The target was DNA-directed RNA polymerase subunit M from Roseburia: MMKIYICPQCGWLRMVSRRKDVECHQCGNAQMRLTNLDLEKYTSMSEQDRISYADAWLYIHNRQKD

The starting binder was an antibody Fv: VH: EVQLVQSGAEVKKPGASVKVSCKASGYTFDVYAIHWVRQAPGQGLEWIGGILPVFDEIKYRRKFQGRVTMTADTSTSTVYMELSSLRSEDTAVYYCTRGGSTRTLIAAAYWGQGTLVTVSS VL: DVQVTQSPSSLSASVGDRVTITCRSSQSPLDNLYRYLPSWYLHKPGKAPQLLIYGASNRASGVPDRFSGSGSGTDFTLTISSLQPEDFATYYCLQGRYMPFTFGQGTKVEIK

Modelled complex:
Amino acid sequence: MMKIYICPQCGWLRMVSRRKDVECHQCGNAQMRLTNLDLEKYTSMSEQDRISYADAWLYIHNRQKD
Amino acid sequence: EVQLVQSGAEVKKPGASVKVSCKASGYTFDVYAIHWVRQAPGQGLEWIGGILPVFDEIKYRRKFQGRVTMTADTSTSTVYMELSSLRSEDTAVYYCTRGGSTRTLIAAAYWGQGTLVTVSS
Amino acid sequence: DVQVTQSPSSLSASVGDRVTITCRSSQSPLDNLYRYLPSWYLHKPGKAPQLLIYGASNRASGVPDRFSGSGSGTDFTLTISSLQPEDFATYYCLQGRYMPFTFGQGTKVEIK
């Protein structure tokens, strides 16, 4: 079953089979995070939709560091 | 074509509540935030709050906290803003708008037509 | 809350004039994605606000090139290089980095 992961540093989205650790190929972050996107939703999204999702995810998960 | 269509004008008495709808079309509804902005007569633009459906993330400006409720219905692509305990100073045109980025109003190029809410005794 | 102050509050100008409106934020955004990122809006009575500039300097789609934005730190400007009849309106800057999002008080541009 494919799952959708996001890089918590740069927002890069990746489709991954079951793995314990997932590395970001865009910035090298060693620990990507599981999203709430299923495969059907992800594949239906445009590139702009994915950018919007990633920006929102980063904002929500990084706002605590302010 | 992105469109935001709001419900019609409302006349209310002080102490009542109003619920304004904003129906979105032409884009993937749940991954973009919808913000509400108002303008009272003779005043500037004022951000009220915003909702991001994909994460159930809702934020309100502090002065409206406790009086405003924002909800989203993904099945109808509609956002609602309810403002309770209305006062005469809540008389304003209320707009919904969609940002380009979901966490801010950085590129709010799409706006509803506005809903006039009049609060009078 | 981040305070946003526009200057001037109003101005009178003629068609063809160069107009500059400034916006000062009480707090600078300090992250690389949103550094210096106010947006500018035009608003006419009875109409929805219209986005002119985003990310401090990027013109929105369909906005004429007489509109330009610039700025750094806490200080940002909107410039109209040659004012046209349709440009008489109220202009707002918006800081959209830190909640609550805050508009400037507005600058009314009136015909002289």

The site lay mainly on a helical stretch of the target. Heavy-chain T28, V31 and Y32 gathered around target D49, while heavy-chain F55 rested on a hydrophobic patch formed by target Y53, A56, W57 and I60. Salt bridges joined heavy-chain D30 to target K41, heavy-chain E57 to target R63, and light-chain R97 to target D66. Residues are numbered sequentially along each chain. All structures and binding effects described here were computed, not measured.

Following heavy-chain R103S, the first candidate's complex was predicted to be more stable. In CDR-H3, the arginine had leaned against target Y59, whereas serine only grazed target D55. Heavy-chain L105 now reached target A56 and Y59, and light-chain Y36 also met that tyrosine, suggesting that removing the long, charged side chain made room for better packing. This candidate became the working design.

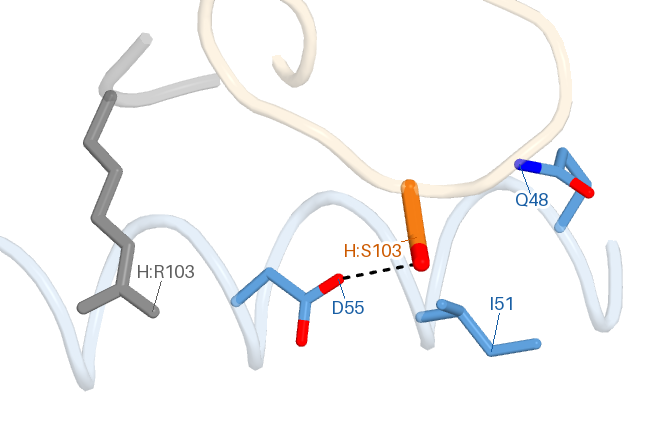
Heavy-chain R103S near target Q48, I51 and D55, with the old binder overlaid on the new pose (old side chain gray, new orange, target residues blue). In every panel, a dashed line is a polar contact in that particular model; the text follows the consensus of the predictions, so the two can differ.

In silico, light-chain N32D with Y36L left affinity about the same. Light-chain position 32 made no lasting contact in either form, and leucine took over the tyrosine's packing against target Y59, so an aromatic ring seemed unnecessary there. Neither substitution was kept.

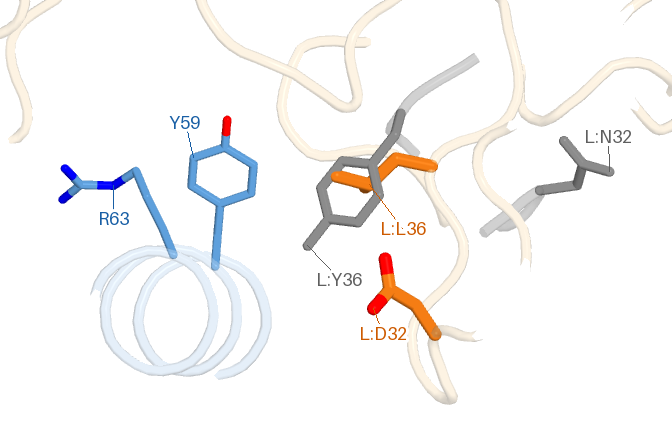
Light-chain Y36L and N32D, with target Y59 and R63.

For heavy-chain L105S, predicted binding went down. The leucine's contacts with target A56 and Y59 disappeared, as did a backbone hydrogen bond between light-chain R97 and target Y59. Serine was probably too short and polar to cover this surface, and the working design retained leucine.

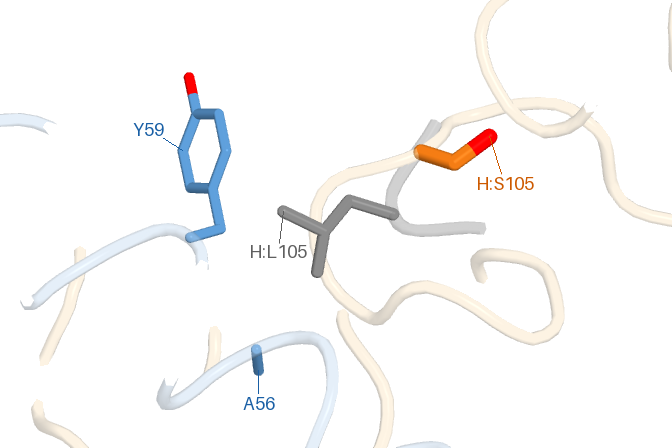
Heavy-chain L105S beside target A56 and Y59.

With heavy-chain F55V, the computed affinity fell sharply. Phenylalanine in CDR-H2 had spanned target Y53, A56, W57 and I60, a patch that the smaller valine presumably could not fill. This candidate could not be placed reliably on the target, so its contacts were unknown, and it was discarded.

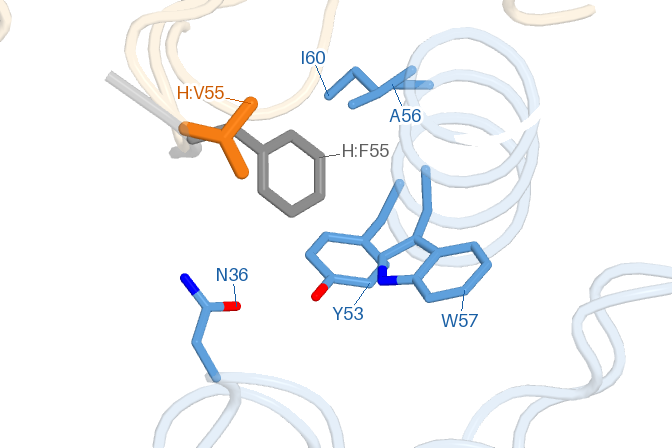
Heavy-chain F55V with target N36, Y53, A56, W57 and I60.

The modelled interaction of the candidate carrying heavy-chain Y32W and S101L gained strength over the working design. In CDR-H1, tryptophan preserved the hydrogen bond to target D49 and the packing on D49 and S52, and its larger ring also reached target Q48. In CDR-H3, leucine traded a backbone hydrogen bond to target Q48 for nonpolar contact with target A56, Y59 and I60.

The binder also shifted, bringing heavy-chain T28 and V31 against target M45, while heavy-chain L105 and light-chain Y36 lost their packing. The gain could not be assigned to either substitution alone, and both joined heavy-chain R103S in the working design.

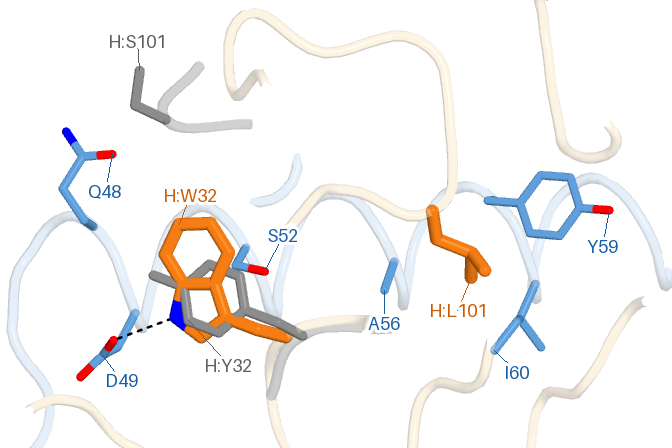
Heavy-chain Y32W and S101L with target Q48, D49, S52, A56, Y59 and I60.

When heavy-chain L101A and light-chain Y34F were made together, predicted binding declined. Alanine lay against target S52 and D55, with a backbone hydrogen bond to the serine, instead of covering target A56, Y59 and I60. Heavy-chain T104 replaced T102 against target Y59. Light-chain position 34 had no persistent contact either way, making the missing leucine the likelier cause. The pair was dropped.

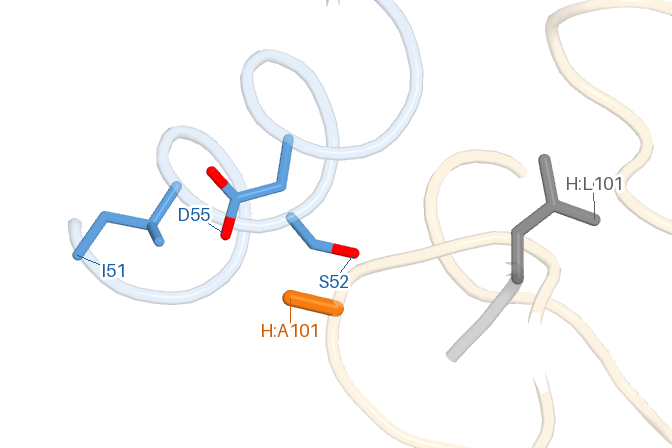
Heavy-chain L101A near target I51, S52 and D55, with the old binder overlaid on the new pose.

Following light-chain Y34F and R35N, the modelled complex was about equally stable. Neither original CDR-L1 residue had engaged the target steadily, and afterward the phenylalanine merely brushed target L58. There was apparently little to gain or lose, and the working design stood.

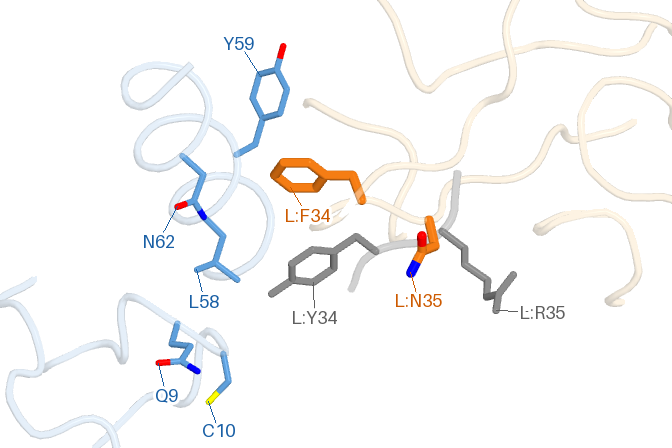
Light-chain Y34F and R35N with target Q9, C10, L58, Y59 and N62.

In silico, heavy-chain L101A alone lowered affinity. Alanine again settled by target S52 and D55, while heavy-chain T102 gained packing on target D55 and heavy-chain T104 on target Y59. These contacts evidently did not repay the loss of the larger hydrophobic side chain. This candidate isolated the value of the leucine, which was retained.

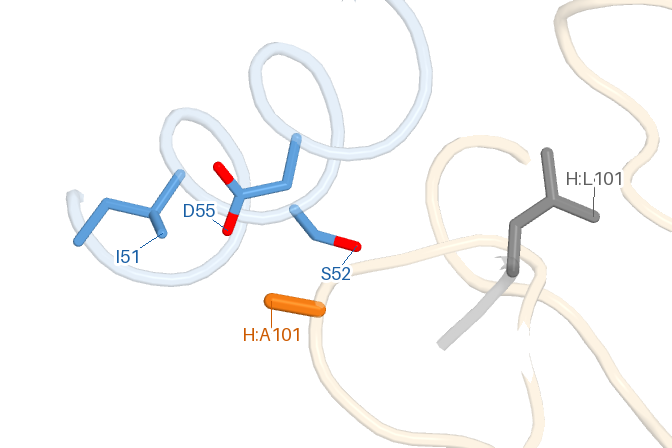
Heavy-chain L101A with target I51, S52 and D55, the old binder superimposed on the new pose.

For heavy-chain L101A combined with light-chain R97N, computed binding went down. Alanine still touched target A56 but fell short of Y59 and I60. Light-chain R97 no longer had a steady partner in the working design, and asparagine found none, so the loss probably came from the alanine. Neither substitution was adopted.

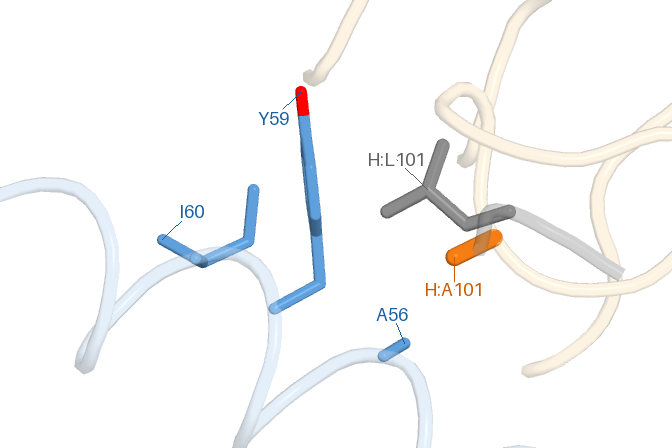
Heavy-chain L101A beside target A56, Y59 and I60.

With heavy-chain L105S and light-chain R97N, predicted affinity stayed roughly where it was. Serine only skimmed target D55, and the light-chain position remained disengaged. Heavy-chain L105S had been costly earlier, but the leucine had since lost its target contacts, which likely explained the new tolerance: a residue's worth can change with the pose. The working design was unchanged.

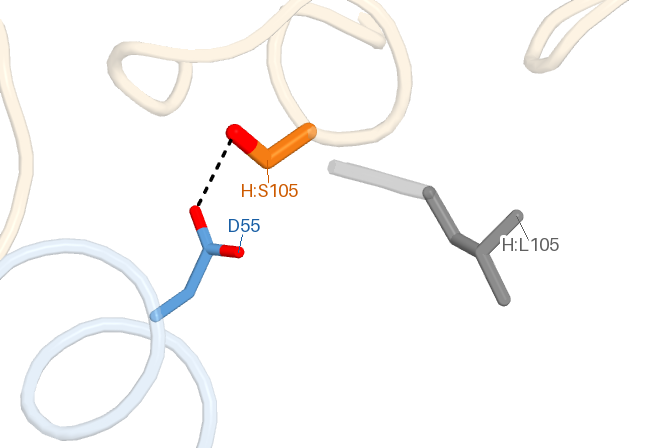
Heavy-chain L105S near target D55, with the old binder overlaid on the new pose.

The modelled interaction of the candidate with heavy-chain V54I and light-chain Y34F roughly matched that of the working design. Isoleucine preserved valine's packing on target Y53 and showed a backbone hydrogen bond to target N36, without evident benefit. Light-chain position 34 still lacked a stable contact. The pair was not carried forward.

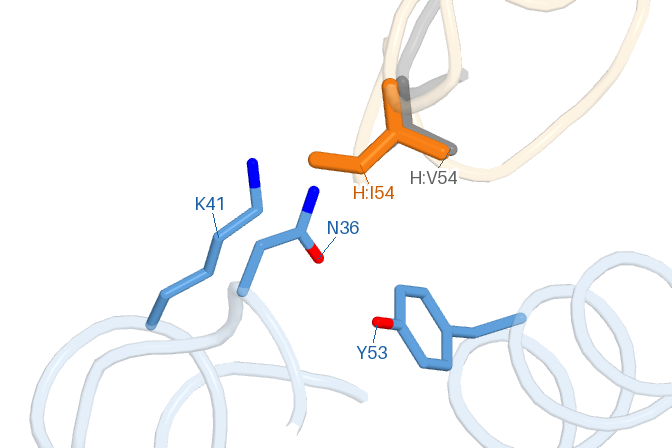
Heavy-chain V54I with target N36, K41 and Y53.

When heavy-chain V54I was made alone, predicted binding again held about level. Isoleucine touched target N36 as well as Y53, but an extra carbon beside a polar loop residue presumably added little. Valine remained.

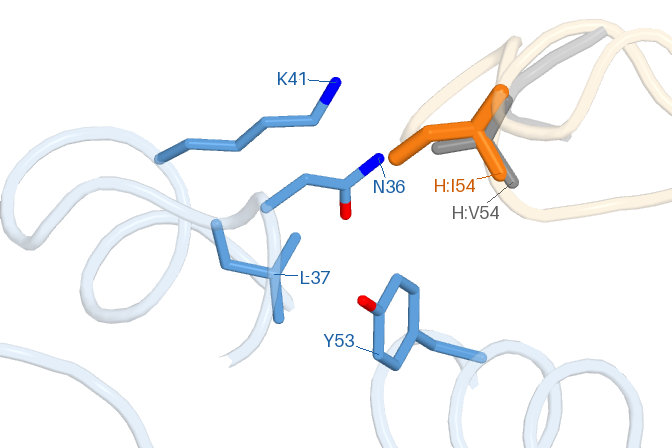
Heavy-chain V54I with target N36, L37, K41 and Y53.

Following heavy-chain I106V, the complex was predicted to be about as stable as before. The shorter CDR-H3 side chain gave up a glancing contact with target Q48, and heavy-chain T102 lost its packing on target Y59. Neither contact appeared decisive, and the substitution was not kept.

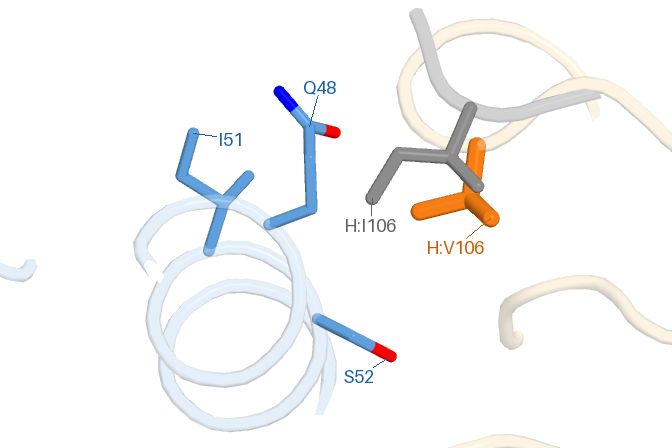
Heavy-chain I106V near target Q48, I51 and S52.

In silico, heavy-chain E57M with L101V made little difference to affinity. Methionine exchanged the salt bridge to target R63 for packing on target Y59 and I60, while valine held target A56 and Y59 but lost I60. Methionine may have covered what valine vacated, although the two effects were not separated. The working design stayed as it was.

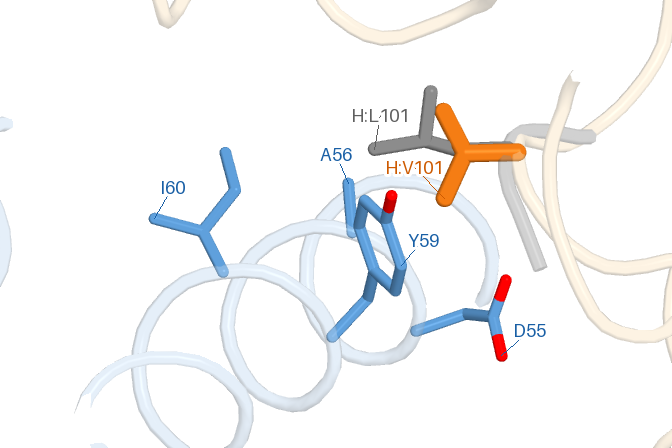
Heavy-chain L101V with target D55, A56, Y59 and I60.

For heavy-chain V31I with W32Q, predicted binding dropped steeply. Valine had nestled among target M45, D49 and Y53, and tryptophan had covered target Q48, D49 and S52. No dependable pose emerged to show what replaced these contacts. Crowding by isoleucine, loss of the aromatic ring, or both could have been responsible, and the candidate was set aside.

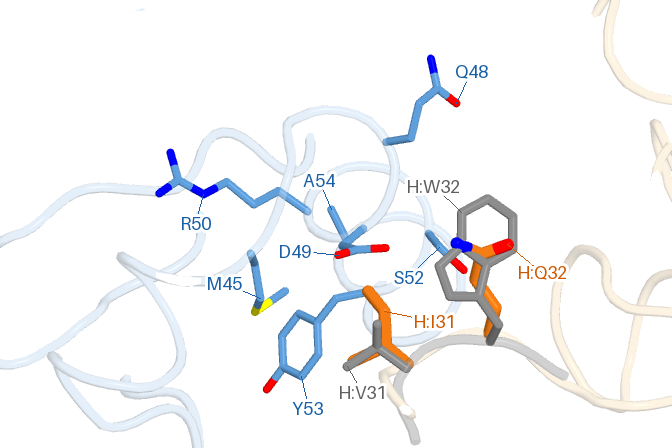
Heavy-chain V31I and W32Q overlaid on the earlier pose, near target M45, Q48, D49, S52 and Y53.

The best design overall carried heavy-chain Y32W, S101L and R103S, and was predicted to bind far better than the starting binder, with a confidently modelled interface: VH: EVQLVQSGAEVKKPGASVKVSCKASGYTFDVWAIHWVRQAPGQGLEWIGGILPVFDEIKYRRKFQGRVTMTADTSTSTVYMELSSLRSEDTAVYYCTRGGLTSTLIAAAYWGQGTLVTVSS VL: DVQVTQSPSSLSASVGDRVTITCRSSQSPLDNLYRYLPSWYLHKPGKAPQLLIYGASNRASGVPDRFSGSGSGTDFTLTISSLQPEDFATYYCLQGRYMPFTFGQGTKVEIK

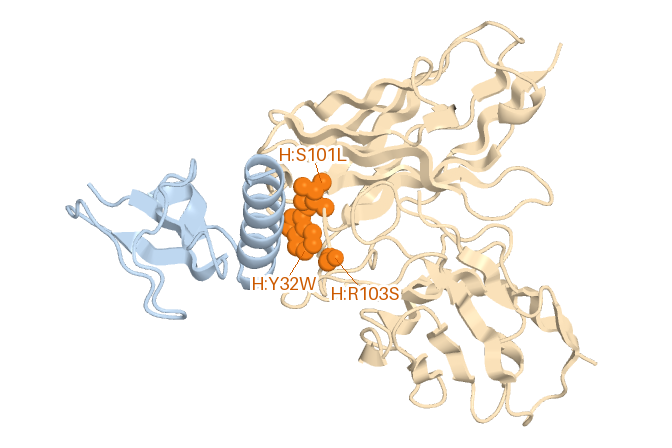
The final complex, with the target pale blue, the binder pale orange and side chains differing from the start as orange spheres.

The predictions favored a binder that covered the target's helical face with aromatic and aliphatic side chains from all three heavy-chain loops. They preferred phenylalanine at heavy-chain 55, over target Y53, A56, W57 and I60, and leucine at heavy-chain 101, over target A56, Y59 and I60, although valine sufficed there alongside heavy-chain E57M. Around target D49 and S52, the favored pair was heavy-chain V31 and W32, a compact hydrophobe beside a large ring able to hydrogen bond. Small serine was preferred to arginine at heavy-chain 103. Polar contacts from heavy-chain T28, D30, E57 and T102 bordered this core, though their individual worth was not established.

The changes to avoid were shrinking heavy-chain F55 to valine, cutting heavy-chain L101 to alanine, and combining heavy-chain V31I with W32Q. The light-chain substitutions tried, like the conservative ones at heavy-chain 54 and 106, offered no predicted advantage.